The target is an LppA family lipoprotein from Kineosporia.

Target sequence: MSASMSQADAEKELQSRPSYEQGSKDYLAMLAEMRGVFDELAPDLKWTQKEPAEVSSGICAPPFQKIEAAESGTFEAGYAQGSTPDAAWPEAKQKLIDIAAQYGFTVVNELRDAPQDRAITISNGQDGTVEFGDYGNTTLAVNGSCLLHENATSGNPSGG

Starting minibinder: MSLIDALFQYAFGHFGIQEFIDTFGVDADELEDLFIELIDSFNLSPEEKEELKDEIRDLVREYPDVRDPEFVLGFRRLFNKFRRLLKDNR

Structure prediction before any mutation:
């Protein structure tokens, strides 16, 4: 992600990206596939949420923070009671990584990888990140890239 | 780069909250202090600032281990509320 650019250059960069609406659709599809891996390989996880959902949107990070039409969203597959069993974890991890790669999230950082103490982030090389965590209970989410809303030019400046 | 600038950059972007925590080795009390300082550096109303501060204090009190998924989830949602308020107050 490049910083230190003019607002015009920042807008040009965002125009080269998918729209917010297309990105949201992709993030939710990715999370649904990832939930499917855990539903198969760790069926005893008790997810508090039926399906992935957008949970928030807000201001983008620099250099995009002043672009009215741009937001980054947060999408959650959810929180679950429990951990992936140790025997299933290598397969679950590899499938999670493979799914992320299909959606452009290819930069893997395995922060912790021990029984009931797991944390992985996977970046898309921009400002989007899949976050997986397990410390006896489990979370899975996506922090989306900064993306332009397709309909933000409707003349409603306060809502972006 | 100050640790506040790092929080802003990492939490908004490339690596997310978990990577920030692990990279800088902060505990929950330190993250609370950093987030309160970050909140105060922006032009939010006094009411908005106090609400966010109360929420981070409550989160740390209930889930004082930054590795706990309840802490990670709670902090992510709180940071997203902060980002939403910044957007709404432009």
């Amino acid at each position: 992600m490049s910083a230190s650019m003019s607002q015009a250059d920042a807008e040009k960069e965002l125009q080269s990206r998918p729209s917010y609406e297309q990105g949201s659709k992709d993030y939710l599809a990715m999370l649904a596939e990832m939930r499917g891996v855990f539903d198969e390989l760790a069926p005893d996880l008790k997810w508090t949420q039926k399906e992935p959902a957008e949970v928030s949107s807000g201001i983008c990070a620099p250099p995009f923070q002043k672009i009215e039409a741009a937001e980054s969203g947060t999408f959650e597959a959810g929180y679950a009671q429990g951990s992936t069993p140790d025997a299933a974890w290598p397969e679950a991890k590899q499938k999670l990584i493979d799914i992320a790669a299909q959606y452009g999230f290819t930069v893997v950082n395995e922060l912790r990888d021990a029984p009931q103490d797991r944390a992985i982030t996977i970046s898309n090389g921009q400002d989007g990140t899949v976050e997986f965590g397990d410390y006896g209970n489990t979370t899975l989410a996506v922090n989306g890239s900064c993306l332009l809303h397709e309909n933000a030019t409707s003349g409603n400046p306060s809502g972006g | 780069m100050s640790l506040i600038d790092a929080l802003f950059q990492y939490a908004f972007g490339h690596f997310g909250i978990q990577e920030f925590i692990d990279t800088f080795g902060v505990d929950a009390d330190e993250l609370e202090d950093l987030f309160i300082e970050l909140i105060d550096s922006f032009n939010l109303s006094p009411e908005e600032k106090e609400e966010l501060k109360d929420e981070i204090r409550d989160l740390v009190r209930e889930y004082p281990d930054v590795r706990d998924p309840e802490f990670v989830l709670g902090f992510r949602r709180l940071f997203n509320k902060f980002r939403r308020l910044l957007k709404d107050n432009r």

All structures and binding outcomes here are computed predictions, not measurements.

The first variant combines F15M and K87R. Binder Phe15 only grazes the target, while Lys87 packs on target Gly58, Ile59 and Glu71 and hydrogen-bonds to the backbone of Ile67, Glu68 and Ala70. Its predicted binding underperforms the starting design. Arg87 forms a salt bridge with Glu71 but loses the backbone bonds, and binder His14 loses its bond to target Thr129. Either mutation could be responsible.

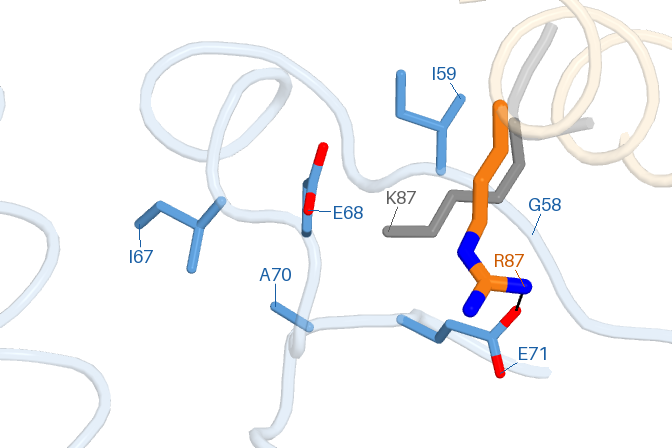
K87R near target Ile59, Glu68 and Glu71, with the old side chain gray, the new one orange and target residues blue. Each close-up shows one of several predicted models, with close polar atoms joined by dashes; some don't hold up in repeat predictions, and the text doesn't count them.

L86I and R90D alter binder residues that contact target Ile59 and the Lys66/Glu68 loop, respectively. The pair is predicted to be affinity-neutral. Ile86 still packs on Ile59 and Asp90 makes no lasting contact, suggesting that the terminal salt bridge to Glu68 is dispensable.

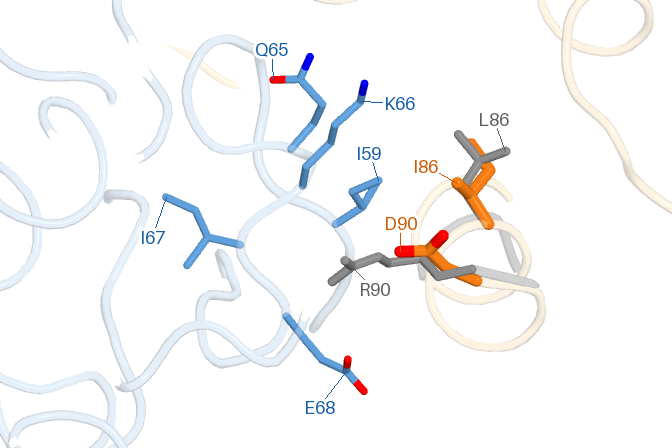
R90D and L86I beside target Ile59, Lys66 and Glu68.

D22E, L73M and R83K change the binder's contacts with target Leu111/Arg112, Tyr79 and Ile59/Ser72, respectively. The modelled complex is more stable, and this becomes the best design so far. The longer Glu22 keeps the salt bridge to Arg112 and now packs on it, Met73 stays on Tyr79, and Lys83 retains hydrogen bonds to Ile59 and Ser72. Binder Pro69 also gains target Thr138 and Thr139. Closer packing may explain the gain, though no mutation is isolated.

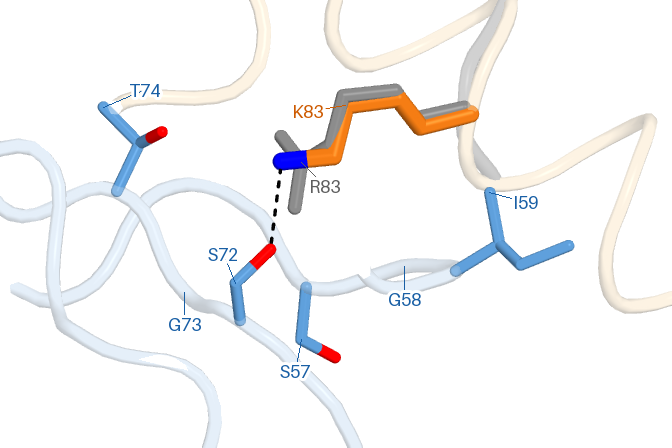
R83K beside target Gly58, Ile59 and Ser72.

E22K, E70L and R90K replace the binder's salt-bridge partners for target Arg112 (Glu22) and Glu68 (Arg90), and its hydrogen-bond partner for Tyr79 (Glu70). In predicted binding, this is neither a gain nor a loss. Lys22 bonds to the target's Leu111 backbone, Leu70 packs on Tyr79, and Lys90 disengages. These polar contacts appear replaceable.

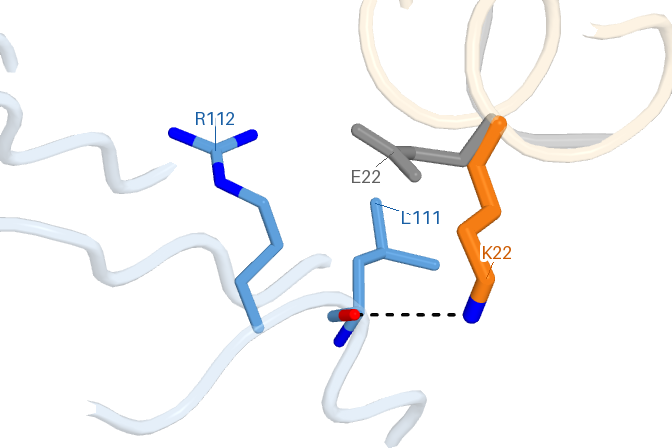
E22K beside target Leu111 and Arg112.

F12H, R67K and L86P come next. Binder Phe12 packs on target Ile59, Cys60 and Ala61, Arg67 on Arg112 and Tyr135, and Leu86 on Ile59. Expected binding is greatly diminished. His12 keeps only Ala61, and Lys67 pairs with target Asp117 but sits near the like-charged Arg112. Pro86 leaves Ile59, and binder Lys83 loses its backbone bond there, plausibly because proline distorts their shared helix.

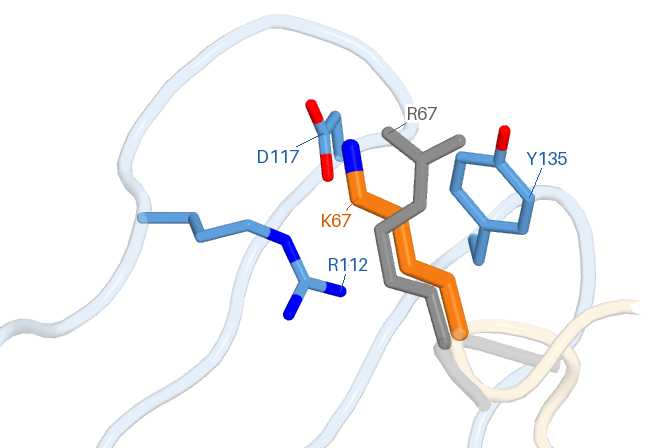
R67K among target Arg112, Asp117 and Tyr135.

E70M and R84L replace binder Glu70, bonded to target Tyr79, and Arg84, which bonds to Ser57 and pairs with Glu71. Predicted binding deteriorates. Met70 still packs on Tyr79, whereas Leu84 makes only glancing contact. Since leucine was tolerated at position 70, losing Arg84's polar contacts is the likelier cause.

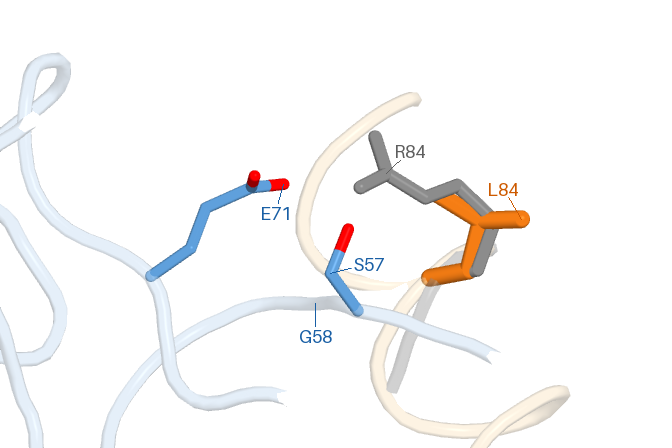
R84L near target Ser57, Gly58 and Glu71.

In the F12Y, E19Q and D68E variant, the outgoing binder residues are Phe12 on the target's Ile59 loop, Glu19 bonded to Asn109 and Thr121, and Asp68 at the edge of Tyr135. Its computed binding parallels the best design so far. Tyr12 keeps Ile59 and Ala61, Gln19 packs without hydrogen-bonding, and Glu68 reaches Tyr135. Glu19's bonds seem to contribute little.

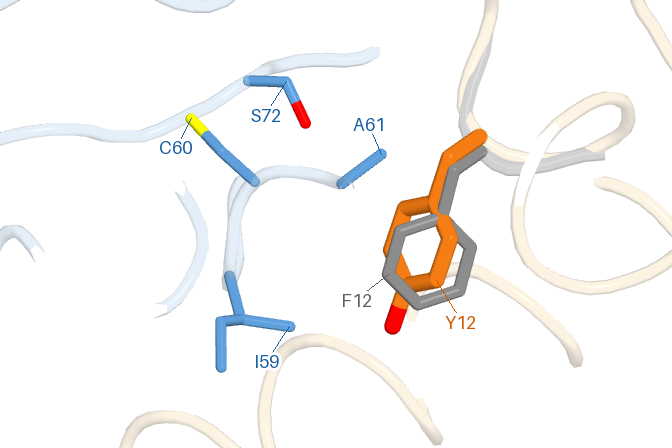
F12Y beside target Ile59, Cys60 and Ala61.

P69D and K87M replace binder Pro69, nestled against target Tyr79, Tyr135 and Asn137 to Thr139, and Lys87, bonded to the Glu68 and Ala70 backbone. The change is predicted to reduce affinity. Met87 packs but loses those bonds, while Asp69 bonds to Asn137 and leaves both tyrosines. A carboxylate probably suits this aromatic patch poorly.

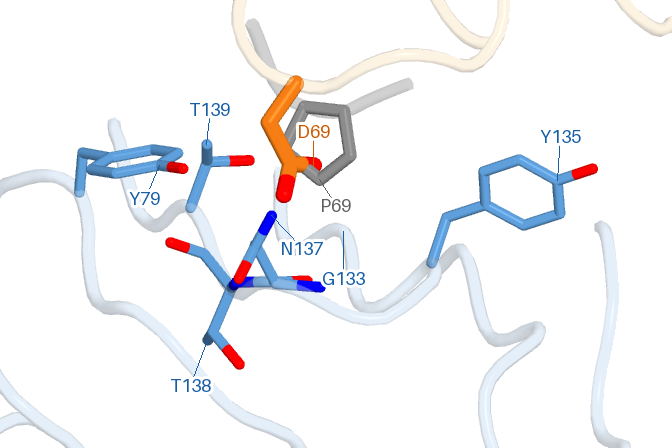
P69D near target Tyr79, Tyr135 and Asn137.

Q9D, R76L and R84N follow. Binder Gln9 has no stable contact, Arg76 packs on target Thr74 and Ala141 and pairs with Glu131, and Arg84 engages Ser57 and Glu71. The modelled complex is much less stable. Asp9 remains free, Leu76 barely reaches the target, and Asn84 bonds only to the Ser57 backbone. Losing both arginines' salt bridges is the likely cost.

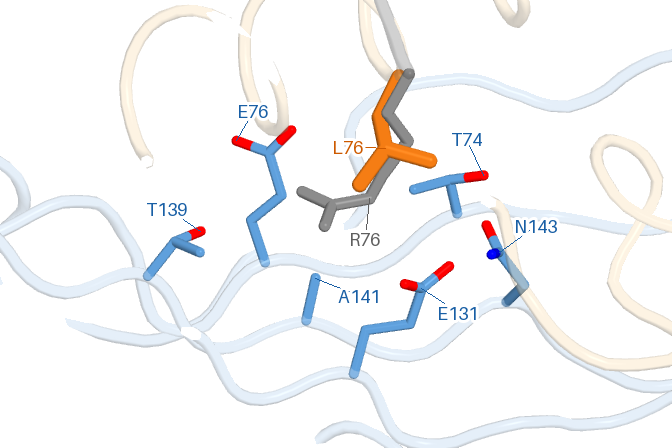
R76L near target Thr74, Glu131 and Ala141.

E19Q and R76Y again remove the binder's partners for target Asn109/Thr121 and Glu131. In predicted binding, this is a large step backward. Gln19 packs only on Leu111, Tyr76 contacts Asn143 instead of Glu131, and binder Gln18 loses its backbone bond to Glu131. Because E19Q was tolerated earlier, the result points to a need for Arg76's charge and reach.

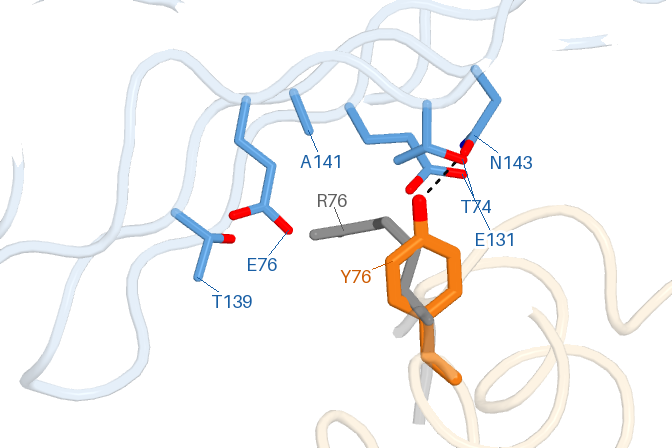
R76Y near target Glu131 and Asn143.

Q18R and R67Q replace binder Gln18, hydrogen-bonded to target Glu131 and Phe132, and Arg67, which lies against Arg112 and Tyr135. Expected binding is sharply diminished. Gln67 keeps its packing, but Arg18 loses both bonds and brings positive charge near target Arg112. Repulsion may contribute, as may binder Pro69 slipping off Tyr79 and Thr138.

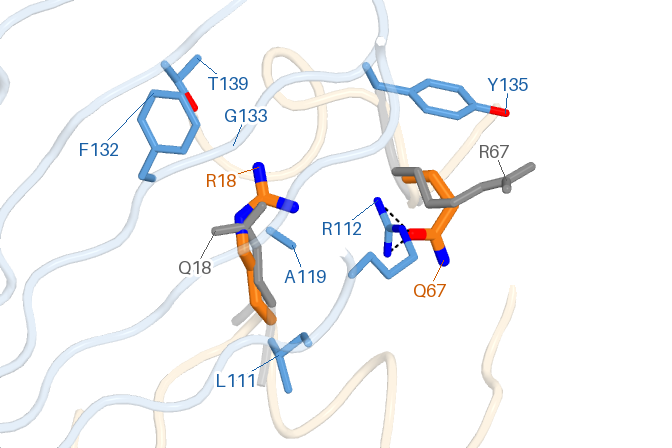
Q18R and R67Q near target Arg112, Phe132 and Tyr135.

P69Y and R90I alter the binder's contact with the target's Tyr79/Tyr135 patch and its salt bridge to Glu68. Predicted binding deteriorates greatly. Ile90 moves onto target Ile59, Tyr69 loses Tyr135 and Thr138, and binder Gln18 loses its bonds to Glu131 and Phe132. Position 90 has tolerated other mutations, so the bulky ring probably fits badly where compact proline sat.

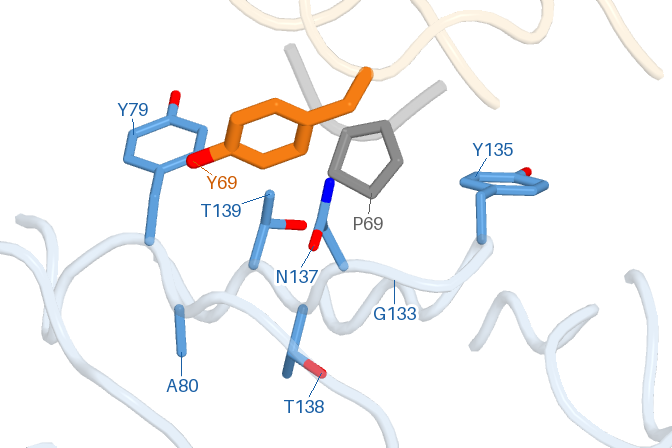
P69Y near target Tyr79, Tyr135 and Thr138.

Q18M, L86I and K87L change binder residues that meet target Glu131/Phe132, Ile59 and the Glu68/Ala70 backbone, respectively. The variant's predicted binding matches the best design so far. Met18 keeps the backbone bond to Glu131 and packs on Ala119 and Phe132, Ile86 stays on Ile59, and Leu87 packs on Gly58, Ile59 and Glu71. Nonpolar contact may offset the lost hydrogen bonds.

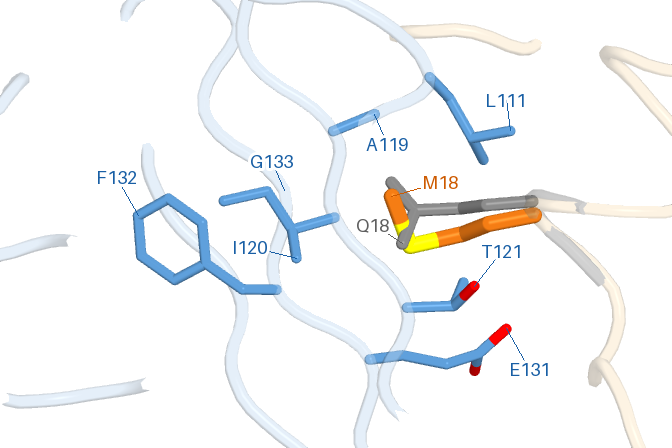
Q18M beside target Ala119, Glu131 and Phe132.

F12M and E70I replace binder Phe12, on target Ile59 to Ala61, and Glu70, bonded to Tyr79. The change is computed to be affinity-neutral. Met12 covers the same loop and Ile70 packs on Tyr79, suggesting that neither the ring nor the carboxylate is required.

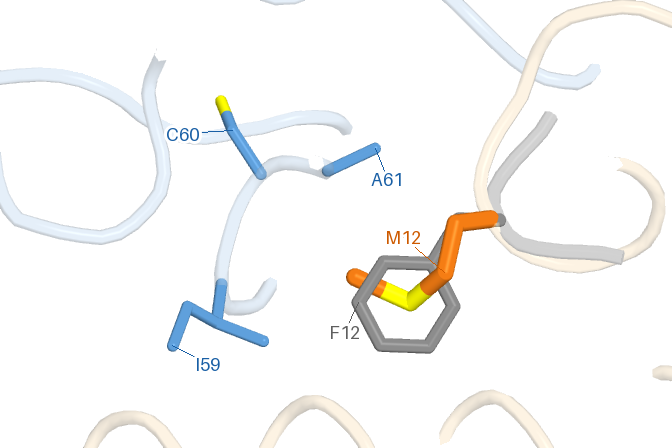
F12M beside target Ile59, Cys60 and Ala61.

D65V and V72A replace binder Asp65, hydrogen-bonded to target Tyr135, and Val72, which brushes Thr139. The predicted complex is less stable. Val65 only skims Tyr135, Ala72 loses contact, and binder Arg67 also stops bonding to Tyr135. Weaker anchoring of that tyrosine is a plausible cause, although the smaller Ala72 may contribute.

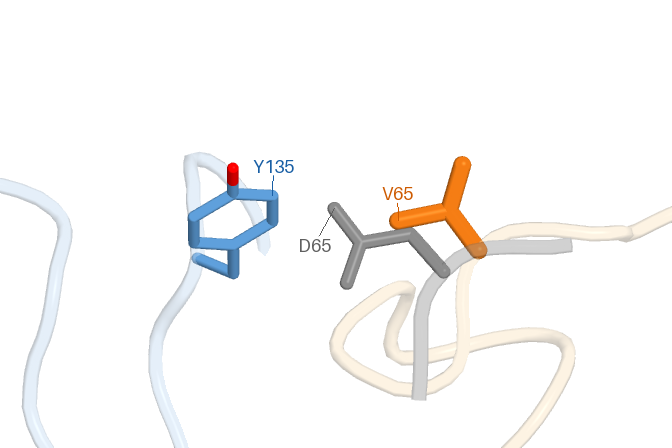
D65V beside target Tyr135.

F12N and H14K change binder Phe12, on the target's Ile59 loop, and His14, which rests on Asp127. In predicted binding, this is an improvement, and it becomes the best design so far. Asn12 hydrogen-bonds to Ser72 and the Ile59 backbone, while the backbones of Lys14 and neighboring Gly13 gain bonds to target Thr129. A small amide may satisfy polar groups that the earlier residues left unpaired, though the mutations share the credit.

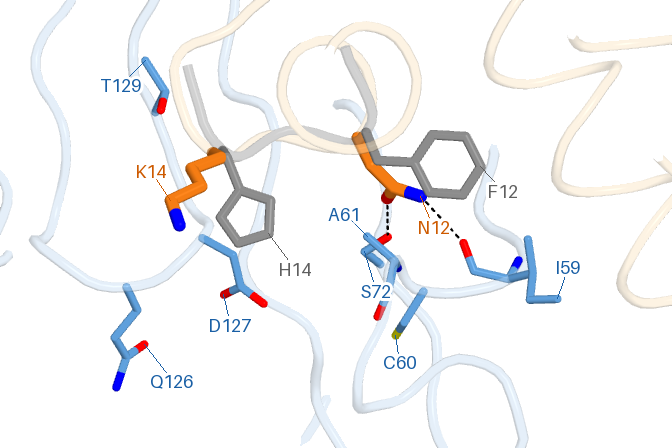
F12N and H14K near target Ile59, Ser72, Asp127 and Thr129.

G13I and F15R replace binder Gly13, whose backbone bonds to target Thr129, and the lightly engaged Phe15. Expected binding is greatly diminished. Arg15 makes a backbone bond to Thr129, but Ile13 loses its own and packs on Ala61 and Asp127, and binder Asn12 loses its bonds to Ile59 and Ser72. This loop probably needs glycine's small size and flexibility.

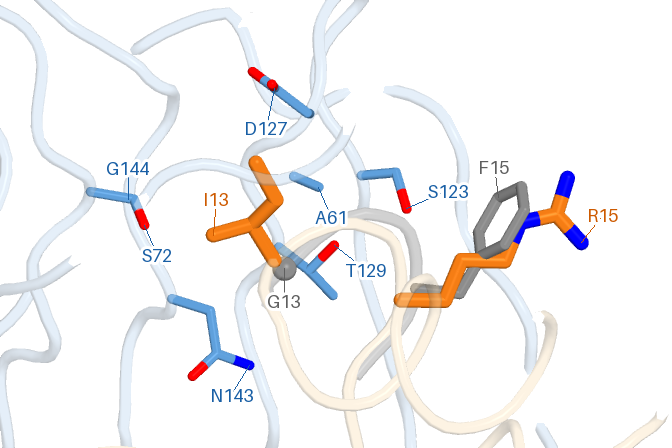
G13I and F15R near target Ala61, Asp127 and Thr129.

E19A and N80A shorten binder residues that hydrogen-bond to target Asn109/Thr121 and Thr74, respectively. Predicted binding improves, and both mutations are kept. Ala19 makes little contact and Ala80 packs on Thr74, while binder Val72 gains packing on target Thr139, and Met73 on Glu76 and Gly78. Smaller side chains may let the helices settle closer and avoid the cost of burying polar groups.

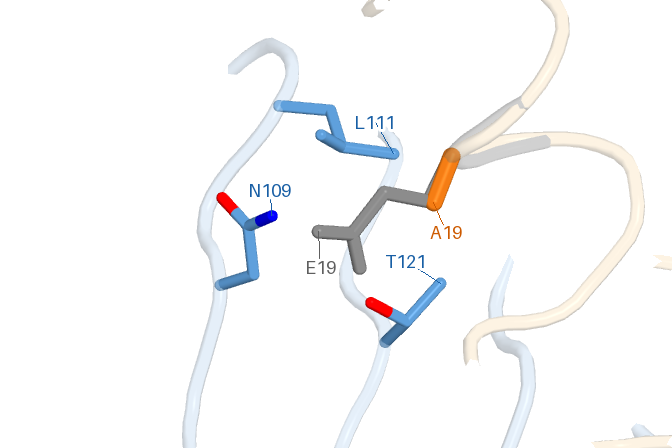
E19A near target Asn109, Leu111 and Thr121.

This variant is the best overall, carrying F12N, H14K, E19A, D22E, L73M, N80A and R83K. Its modelled interface is confident, and its predicted binding far exceeds that of the start.

Final sequence: MSLIDALFQYANGKFGIQAFIETFGVDADELEDLFIELIDSFNLSPEEKEELKDEIRDLVREYPDVRDPEFVMGFRRLFAKFKRLLKDNR

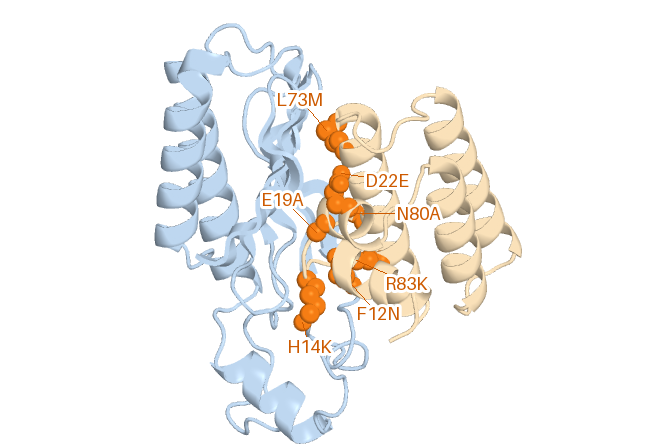
The final complex, with the target pale blue, the binder pale orange and side chains that differ from the start as orange spheres.

The predictions favor a binder that lays a helix across the target's strands, with Arg76 pairing with target Glu131, Arg84 reaching Ser57 and Glu71, and compact Pro69 against Tyr79 and Tyr135. They also favor Asn12 bonding to Ile59 and Ser72, Gly13 against Thr129, and Asp65 and Arg67 beside Tyr135. Near target Ile59, binder Lys83 supplies a backbone bond and position 86 suits leucine or isoleucine. Alanine serves at binder positions 19 and 80 and methionine at 73, while 22, 70 and 90 accept varied chemistry. Although every variant combines mutations, the results argue against replacing Arg76 or Arg84 with uncharged residues, and against bulk at 13, bulk or negative charge at 69, positive charge at 18 and proline at 86.